The target is an RNA polymerase alpha subunit C-terminal domain-containing protein from Hyphomicrobiales.

Target sequence: MSRLQEMDRNANGTKRLPQTIVAALLCGRHARVGGRTPRERGRNLTLIAASYSREEILGERGIGPASAERIEQWLSAQGLAFRRSGNYHPI

Starting nanobody, numbered sequentially: QVQLQESGGGLVQAGGSLRLSCTTSGFNFLAATMSWFRQAPGEEREFVGEIYAGLGETRYADSVKGRFTISRDNAKNTFYLQMNSLKTEDTAVYYCAREVSTLGRGRRPSYDPWGQGTQVTVSS

In silico complex, binder last:
């Protein structure tokens, strides 16, 4: 269990996502953005997550509002964000 | 430390072209949504366009559609603003910025950090 706790954080100290959320991202609609293989996708998990809008991530099997919030907090700790929806117009 | 640095500004004649660069460091560039803004003297900062994380979809303000193109080079952690058919009203300081999460709270996107800016002057 100490190795699992030690692996809770990335090299930059960012807390890792729960494995159930990781599985949903690796099997979800944007998984291909992370690469062709599961190993490539695992290495590019941040890119996969950042390719979602909040609306899209809520549509993934097994992802409810609490999980979506946790993903967004995880992105935010890295200075990143969900993709904005196509209807949104910046300032 | 996260850094953004614009370059490539200068003086150009109307109808001309210019390419701006924004070199980045200190964050996961491929996973970021990156934006260009501009500010003319006495005016508020105006959105120009953005490139999304992932497949690199782009969006543009109506005033620049068809004339400006955003691209990126992930190996160099750099994204670009190619400006063609420049007009005098394009004269401004141009800024790059990284979009950050509002954690579902704001209606407007937030940006942090901003670059220092690069001056583009279009002469008639």
């Amino acid at each position: 269990m100490s190795r699992l706790q030690e692996m809770d954080r990335n090299a930059n100290g960012t807390k890792r996502l729960p494995q159930t959320i990781v599985a949903a991202l690796l099997c979800g609609r944007h998984a291909r953005v992370g690469g062709r293989t599961p190993r490539e996708r695992g290495r590019n998990l941040t890119l996969i997550a950042a390719s979602y809008s909040r609306e899209e991530i809520l549509g993934e099997r097994g992802i409810g509002p609490a999980s979506a919030e946790r993903i967004e907090q995880w992105l935010s700790a890295q200075g990143l964000a969900f993709r904005r929806s196509g209807n949104y117009h910046p300032i | 430390q996260v850094q953004l640095q614009e370059s490539g500004g200068g003086l150009v004649q109307a109808g001309g072209s210019l390419r701006l660069s924004c070199t980045t460091s200190g964050f996961n560039f491929l996973a970021a949504t990156m934006s260009w803004f501009r500010q003319a003297p006495g005016e508020e900062r105006e959105f120009v366009g953005e490139i999304y994380a992932g497949l690199g979809e782009t969006r543009y303000a109506d005033s620049v559609k068809g004339r400006f193109t955003i691209s990126r080079d992930n190996a160099k952690n750099t994204f670009y603003l190619q400006m063609n058919s420049l007009k005098t009203e394009d004269t401004a300081v141009y800024y790059c910025a990284r979009e950050v999460s509002t954690l579902g709270r704001g209606r407007r996107p937030s940006y942090d950090p901003w670059g220092q800016g690069t001056q583009v002057t279009v002469s008639s």

Every structure and effect described here is computed, and none rests on a binding measurement.

The first variant is G54F+L103H. Binder G54, in CDR2, grazes target V33, L47 and S51, while L103, in CDR3, rests on target helix residues E72, Q73 and S76. The pair is predicted to bind much worse than the starting design. F54 packs against target V33 and L47, but H103 keeps only faint contact with the helix, and binder A31 and A53 each lose packing. Either substitution could be responsible.

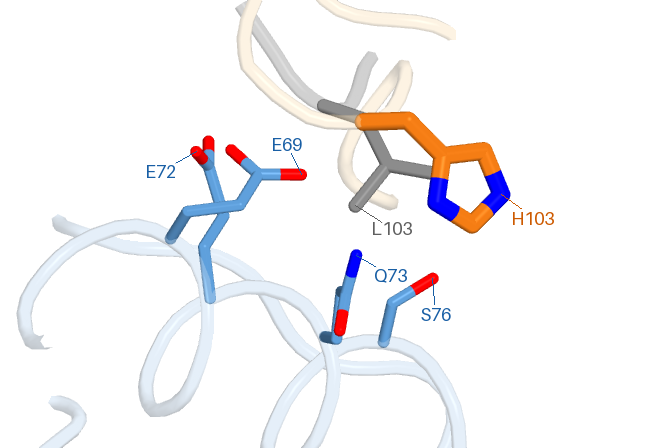
L103H near target E72, Q73 and S76, with the old side chain gray, the new one orange and target residues blue. Here and below, any dashes link polar atoms that lie close in one sampled model; a bond that most other predictions lack is treated as absent in the text.

E50Q+Y52E alters CDR2, where E50 forms a salt bridge with target R84 and Y52 lies against target R83. Predicted affinity decreases. E52 still meets R83, but Q50 only brushes target Y88. The cost may come from losing the charge pair, the aromatic ring or both.

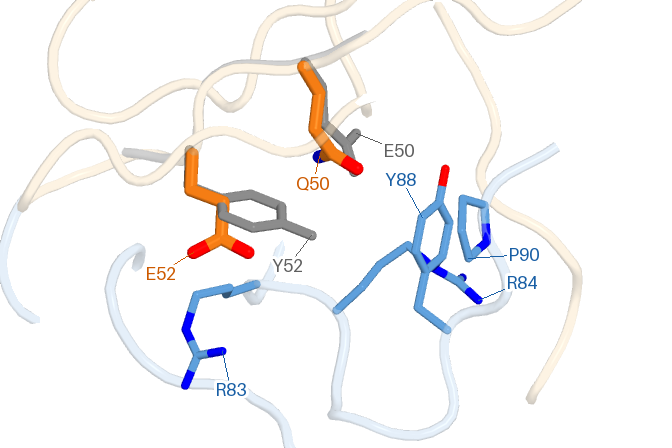
E50Q+Y52E beside target R83, R84 and Y88.

A31W+L103Q replaces the helix-facing leucine together with A31 of CDR1, which nestles among target T46, L47 and L80. The modelled interaction gets far weaker. The binder cannot be placed reliably, so its new contacts are unknown, though tryptophan may be too large for the alanine's space.

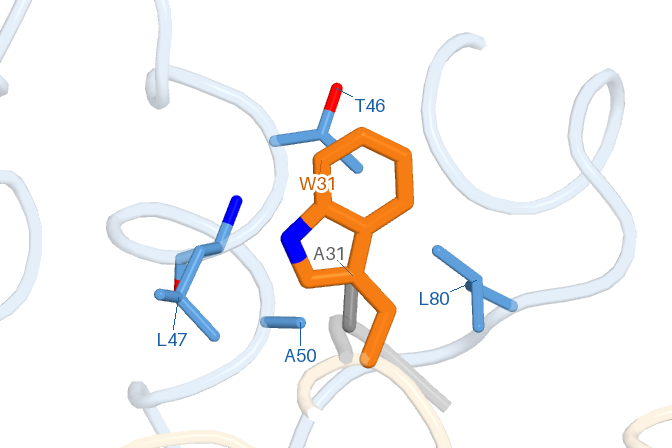
A31W among target T46, L47 and L80.

L103I exchanges the leucine on target E72, Q73 and S76 for its isomer. This is predicted to be deleterious. I103 keeps Q73 and S76 but lets go of E72, suggesting that side-chain shape matters here as well as hydrophobicity.

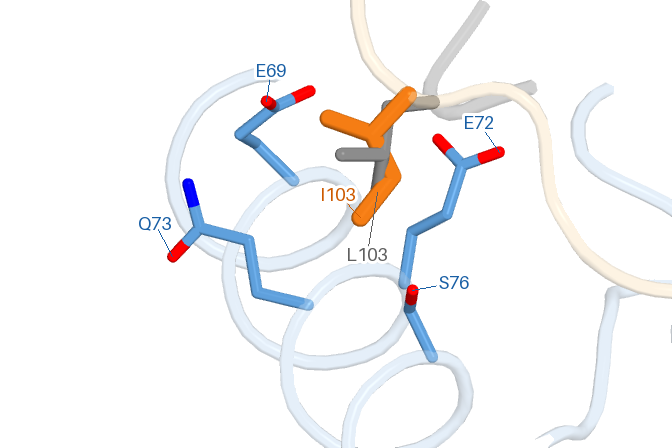
L103I against target E72, Q73 and S76.

E99K+R108E reverses two CDR3 charges: E99 makes a salt bridge with target R84, and R108 leans on target I91. Predicted affinity increases, and this variant replaces the starting design as the baseline. In a shifted pose, K99 hydrogen bonds to the backbone of target S85 and to N87, while E108 has no stable partner. Binder Y52 gains contacts with target R84 and N87, and binder E50 loses its salt bridge. The new hydrogen bonds may suit this target loop better than the old charge pairs.

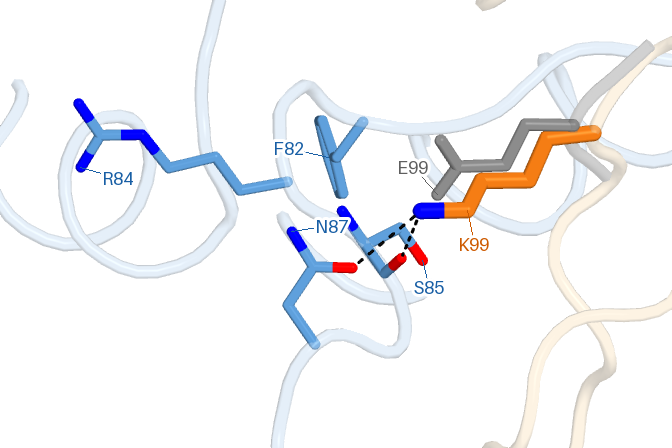
E99K beside target R84, S85 and N87.

G54D+R107G changes the glycine near target V33, L47 and S51, along with CDR3's R107, which pairs with target E72 and lies against the like-charged target R54. The combination is predicted to be very harmful. No dependable pose emerges. A carboxylate beside nonpolar residues, a missing salt bridge and a looser CDR3 are all plausible causes.

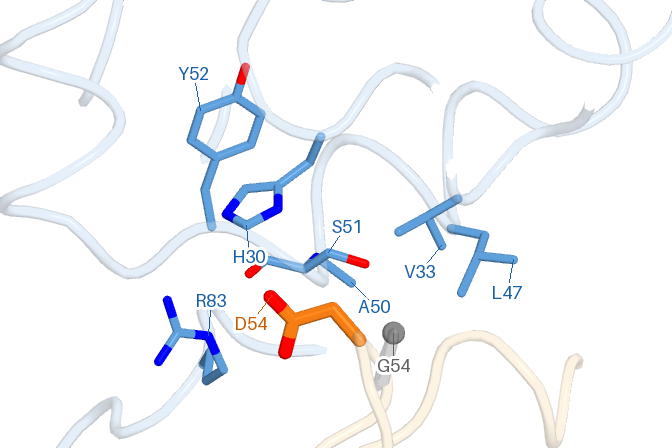
G54D, overlaid on the earlier design's pose, near target V33, L47 and S51.

In A32Y+R59V, the CDR1 alanine being replaced just reaches target L80, and the CDR2 arginine hydrogen bonds to target N87 and contacts I91. This variant is predicted to bind much worse. The binder moves, with Y32 meeting target L80 and bonding to the Q78 backbone, while V59 finds no lasting contact. Binder A31 loses L80, so the tyrosine may merely displace an existing contact while the arginine's are forfeited.

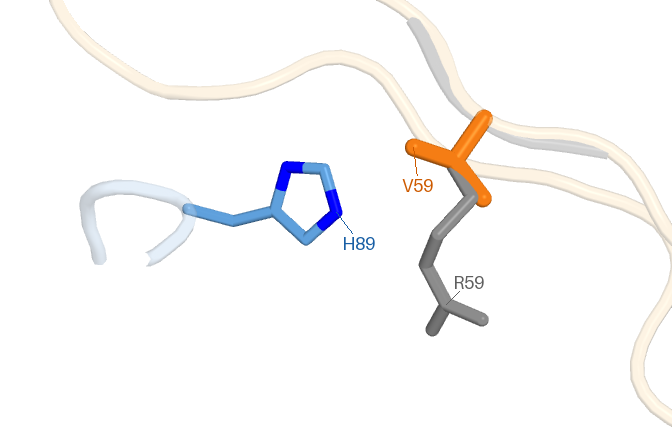
R59V near target H89, with the old binder overlaid on the new pose.

K99E restores glutamate in place of the lysine bonded to target S85 and N87, leaving binder E108 as it is. The modelled interaction gets weaker. E99 recovers its salt bridge with target R84, but the pose shifts, binder E57 loses its own bridge to R84, and binder Y52 loses its bond to N87. Lysine therefore appears to contribute in its own right, perhaps by favoring a pose that serves CDR2.

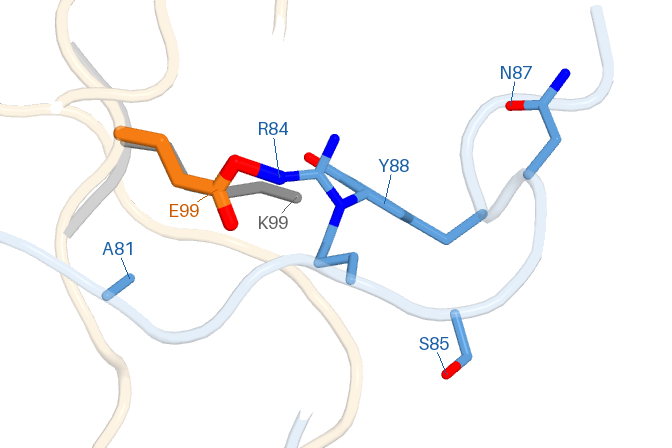
K99E near target R84, S85 and N87.

N28P+A31I falls within CDR1, where N28 skims target T46 and L80 and A31 sits against both of these and L47. Predicted affinity decreases sharply. There is no trustworthy pose to interpret, but isoleucine could crowd the site and proline could distort the loop.

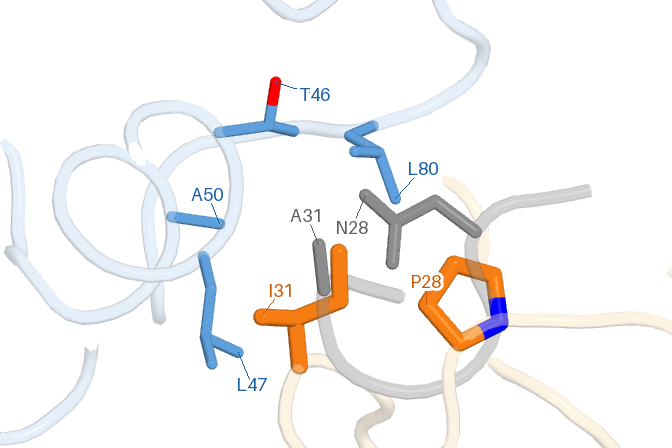
N28P+A31I near target T46, L47 and L80.

G54F+S101K revisits the glycine beside target V33, L47 and S51 and also changes CDR3. There, S101 hydrogen bonds to target E72 and S85, contacts A81, and bonds through its backbone to S76 and L80. The pair is predicted to be strongly deleterious. F54 again reaches V33 and L47, but the binder shifts and K101 makes only glancing contacts. Lysine may be too long to allow the close backbone approach, although F54 could share the blame.

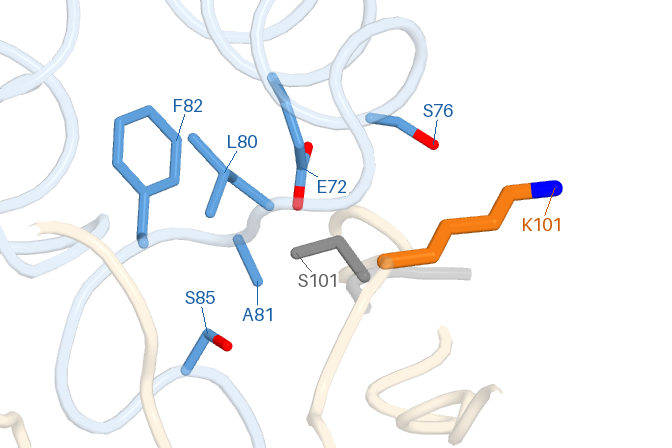
S101K near target E72, S76, L80 and A81.

S101A removes only the hydroxyl from the serine bonded to target E72 and S85. It is predicted to be beneficial and joins E99K+R108E in the baseline. A101 packs against target E72, S76 and A81 and keeps both backbone hydrogen bonds. A snug methyl group apparently outweighs the lost hydroxyl bonds and some contacts elsewhere, including those of binder K99 with target N87 and binder L103 with target S76.

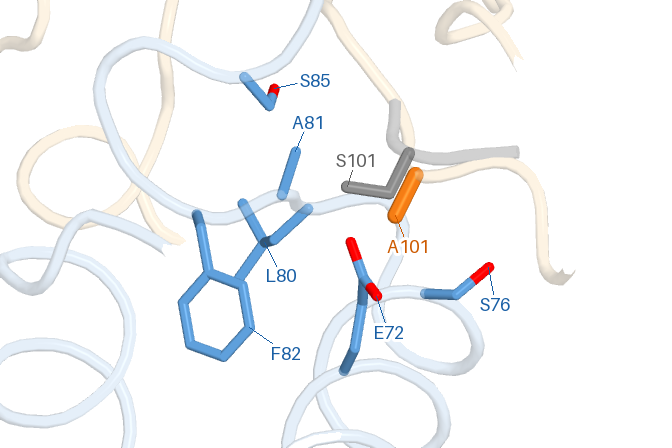
S101A among target E72, S76, L80 and A81.

A31I alone enlarges the alanine set against target T46, L47 and L80. The result is predicted to bind far worse, and again cannot be positioned with confidence. Isoleucine thus does damage without P28, probably because a branched side chain does not fit.

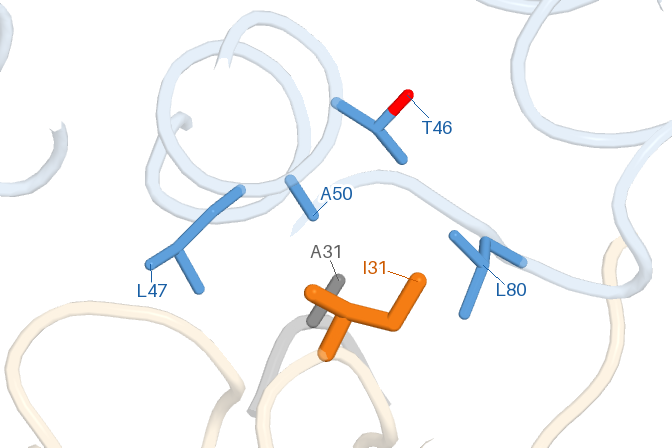
A31I facing target T46, L47 and L80.

K99D+L103N replaces the lysine that now contacts target A81 and the S85 backbone, and the leucine on target E72 and Q73. The modelled interaction gets much weaker. D99 pairs with target R84 in an altered pose, N103 has no steady partner, and binder A101 loses its backbone bond to target L80. Both substitutions may help to unseat CDR3.

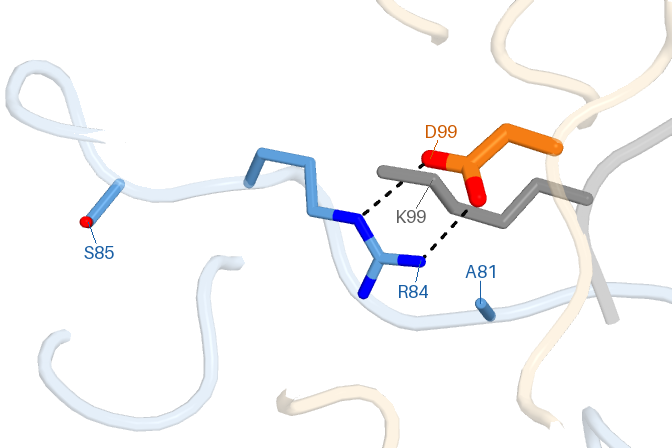
K99D beside target A81, R84 and S85.

A31Y+P109H changes the alanine on target T46, L47 and L80 and the CDR3 proline resting on target G86. A large decrease in predicted affinity follows. No reliable pose is found, as with the other bulky residues at binder position 31, though the histidine's share is unknown.

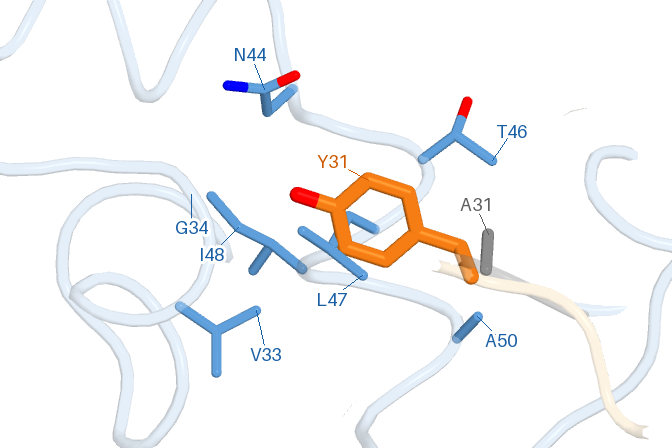
A31Y, overlaid on the earlier design's pose, near target T46, L47 and A50.

L103A shortens the side chain lying across target E72 and Q73. This is predicted to be very harmful. A103 holds no steady contact, binder A101 loses target E72 and its bond to L80, and binder E57 leaves target R84. The leucine seems to support contacts beyond its own.

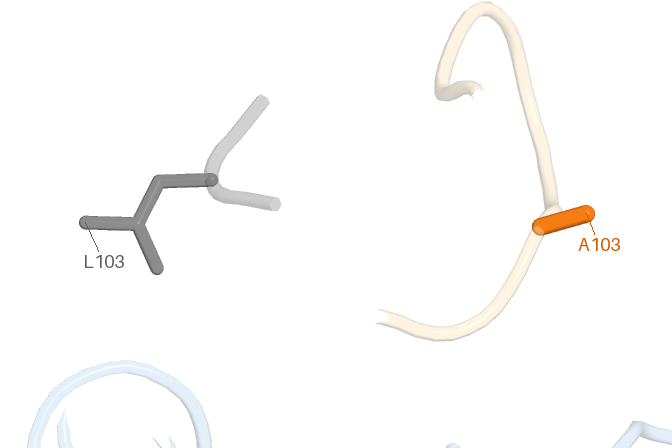
L103A, with the old binder overlaid on the new pose and no target residue close enough to draw.

L103Q puts a polar amide in place of that same leucine on target E72 and Q73. Predicted affinity decreases steeply. Q103 only grazes Q73, binder A101 loses its backbone bond to target S76, and binder E57 again leaves R84. Length alone seems insufficient: leucine probably covers the nonpolar stems of these polar target side chains in a way glutamine cannot.

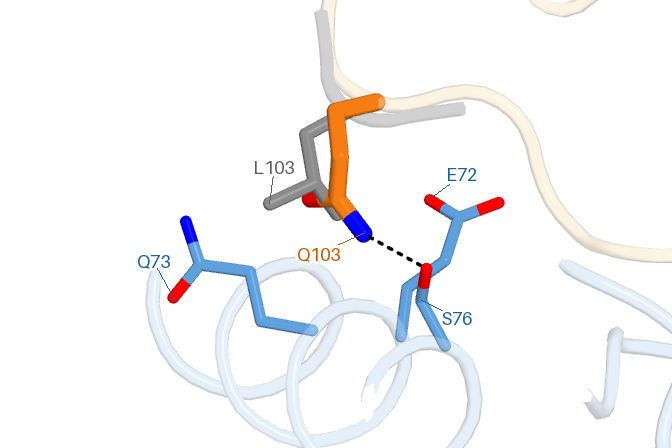
L103Q beside target E72, Q73 and S76.

K99E, now made with A101 present, replaces the lysine on target A81 and S85. It is predicted to be strongly deleterious. The salt bridge to target R84 returns and the pose shifts, costing binder E57 its contact with R84 and binder A101 its bond to target S76. An acid here appears to draw the binder into a less favorable position.

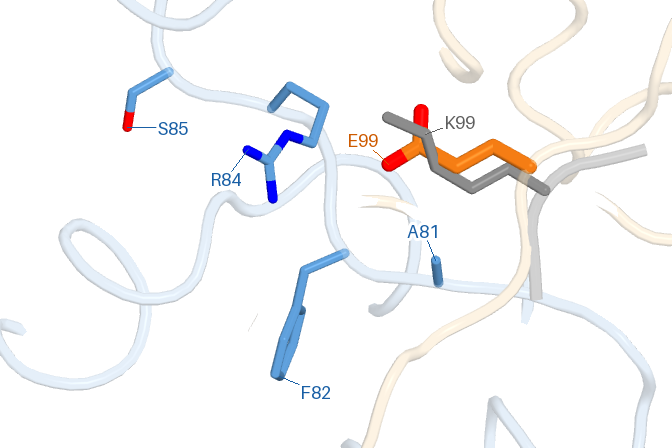
K99E near target A81, R84 and S85.

The best design overall is E99K+S101A+R108E. It is predicted to bind far better than the starting nanobody, and its interface is modelled with confidence.

Final sequence: QVQLQESGGGLVQAGGSLRLSCTTSGFNFLAATMSWFRQAPGEEREFVGEIYAGLGETRYADSVKGRFTISRDNAKNTFYLQMNSLKTEDTAVYYCARKVATLGRGREPSYDPWGQGTQVTVSS

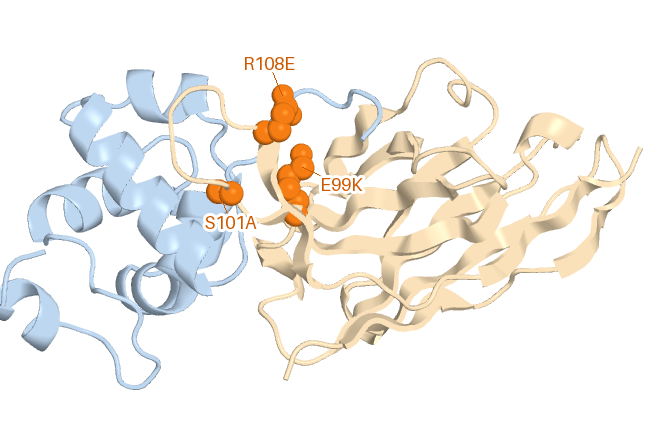
The final complex, with the target pale blue, the binder pale orange and the side chains of E99K+S101A+R108E as orange spheres.

The predictions favor a binder whose CDR3 lies close along the target from E72 to N87. Alanine suits binder position 101, with backbone bonds to target S76 and L80, while binder R98 and V100 hold target G79. Position 103 calls for leucine, since isoleucine is predicted to bind worse, and alanine or glutamine much worse. At 99, lysine reaching the target S85 backbone is preferred, and acids are best avoided even though they form a salt bridge with R84. Binder E108 meets target N87 in the final model, but its own contribution is never isolated.

In CDR1, the models favor keeping position 31 small against target T46, L47 and L80, as every variant with a larger residue there lacks a reliable pose. In CDR2, binder Y52, L55, E57 and R59 together cover target A50, S51, R83, R84 and Y88. CDR2 substitutions appear only in pairs, so the case for keeping Y52, G54 and R59 is less direct, but none of those pairs is predicted to be helpful.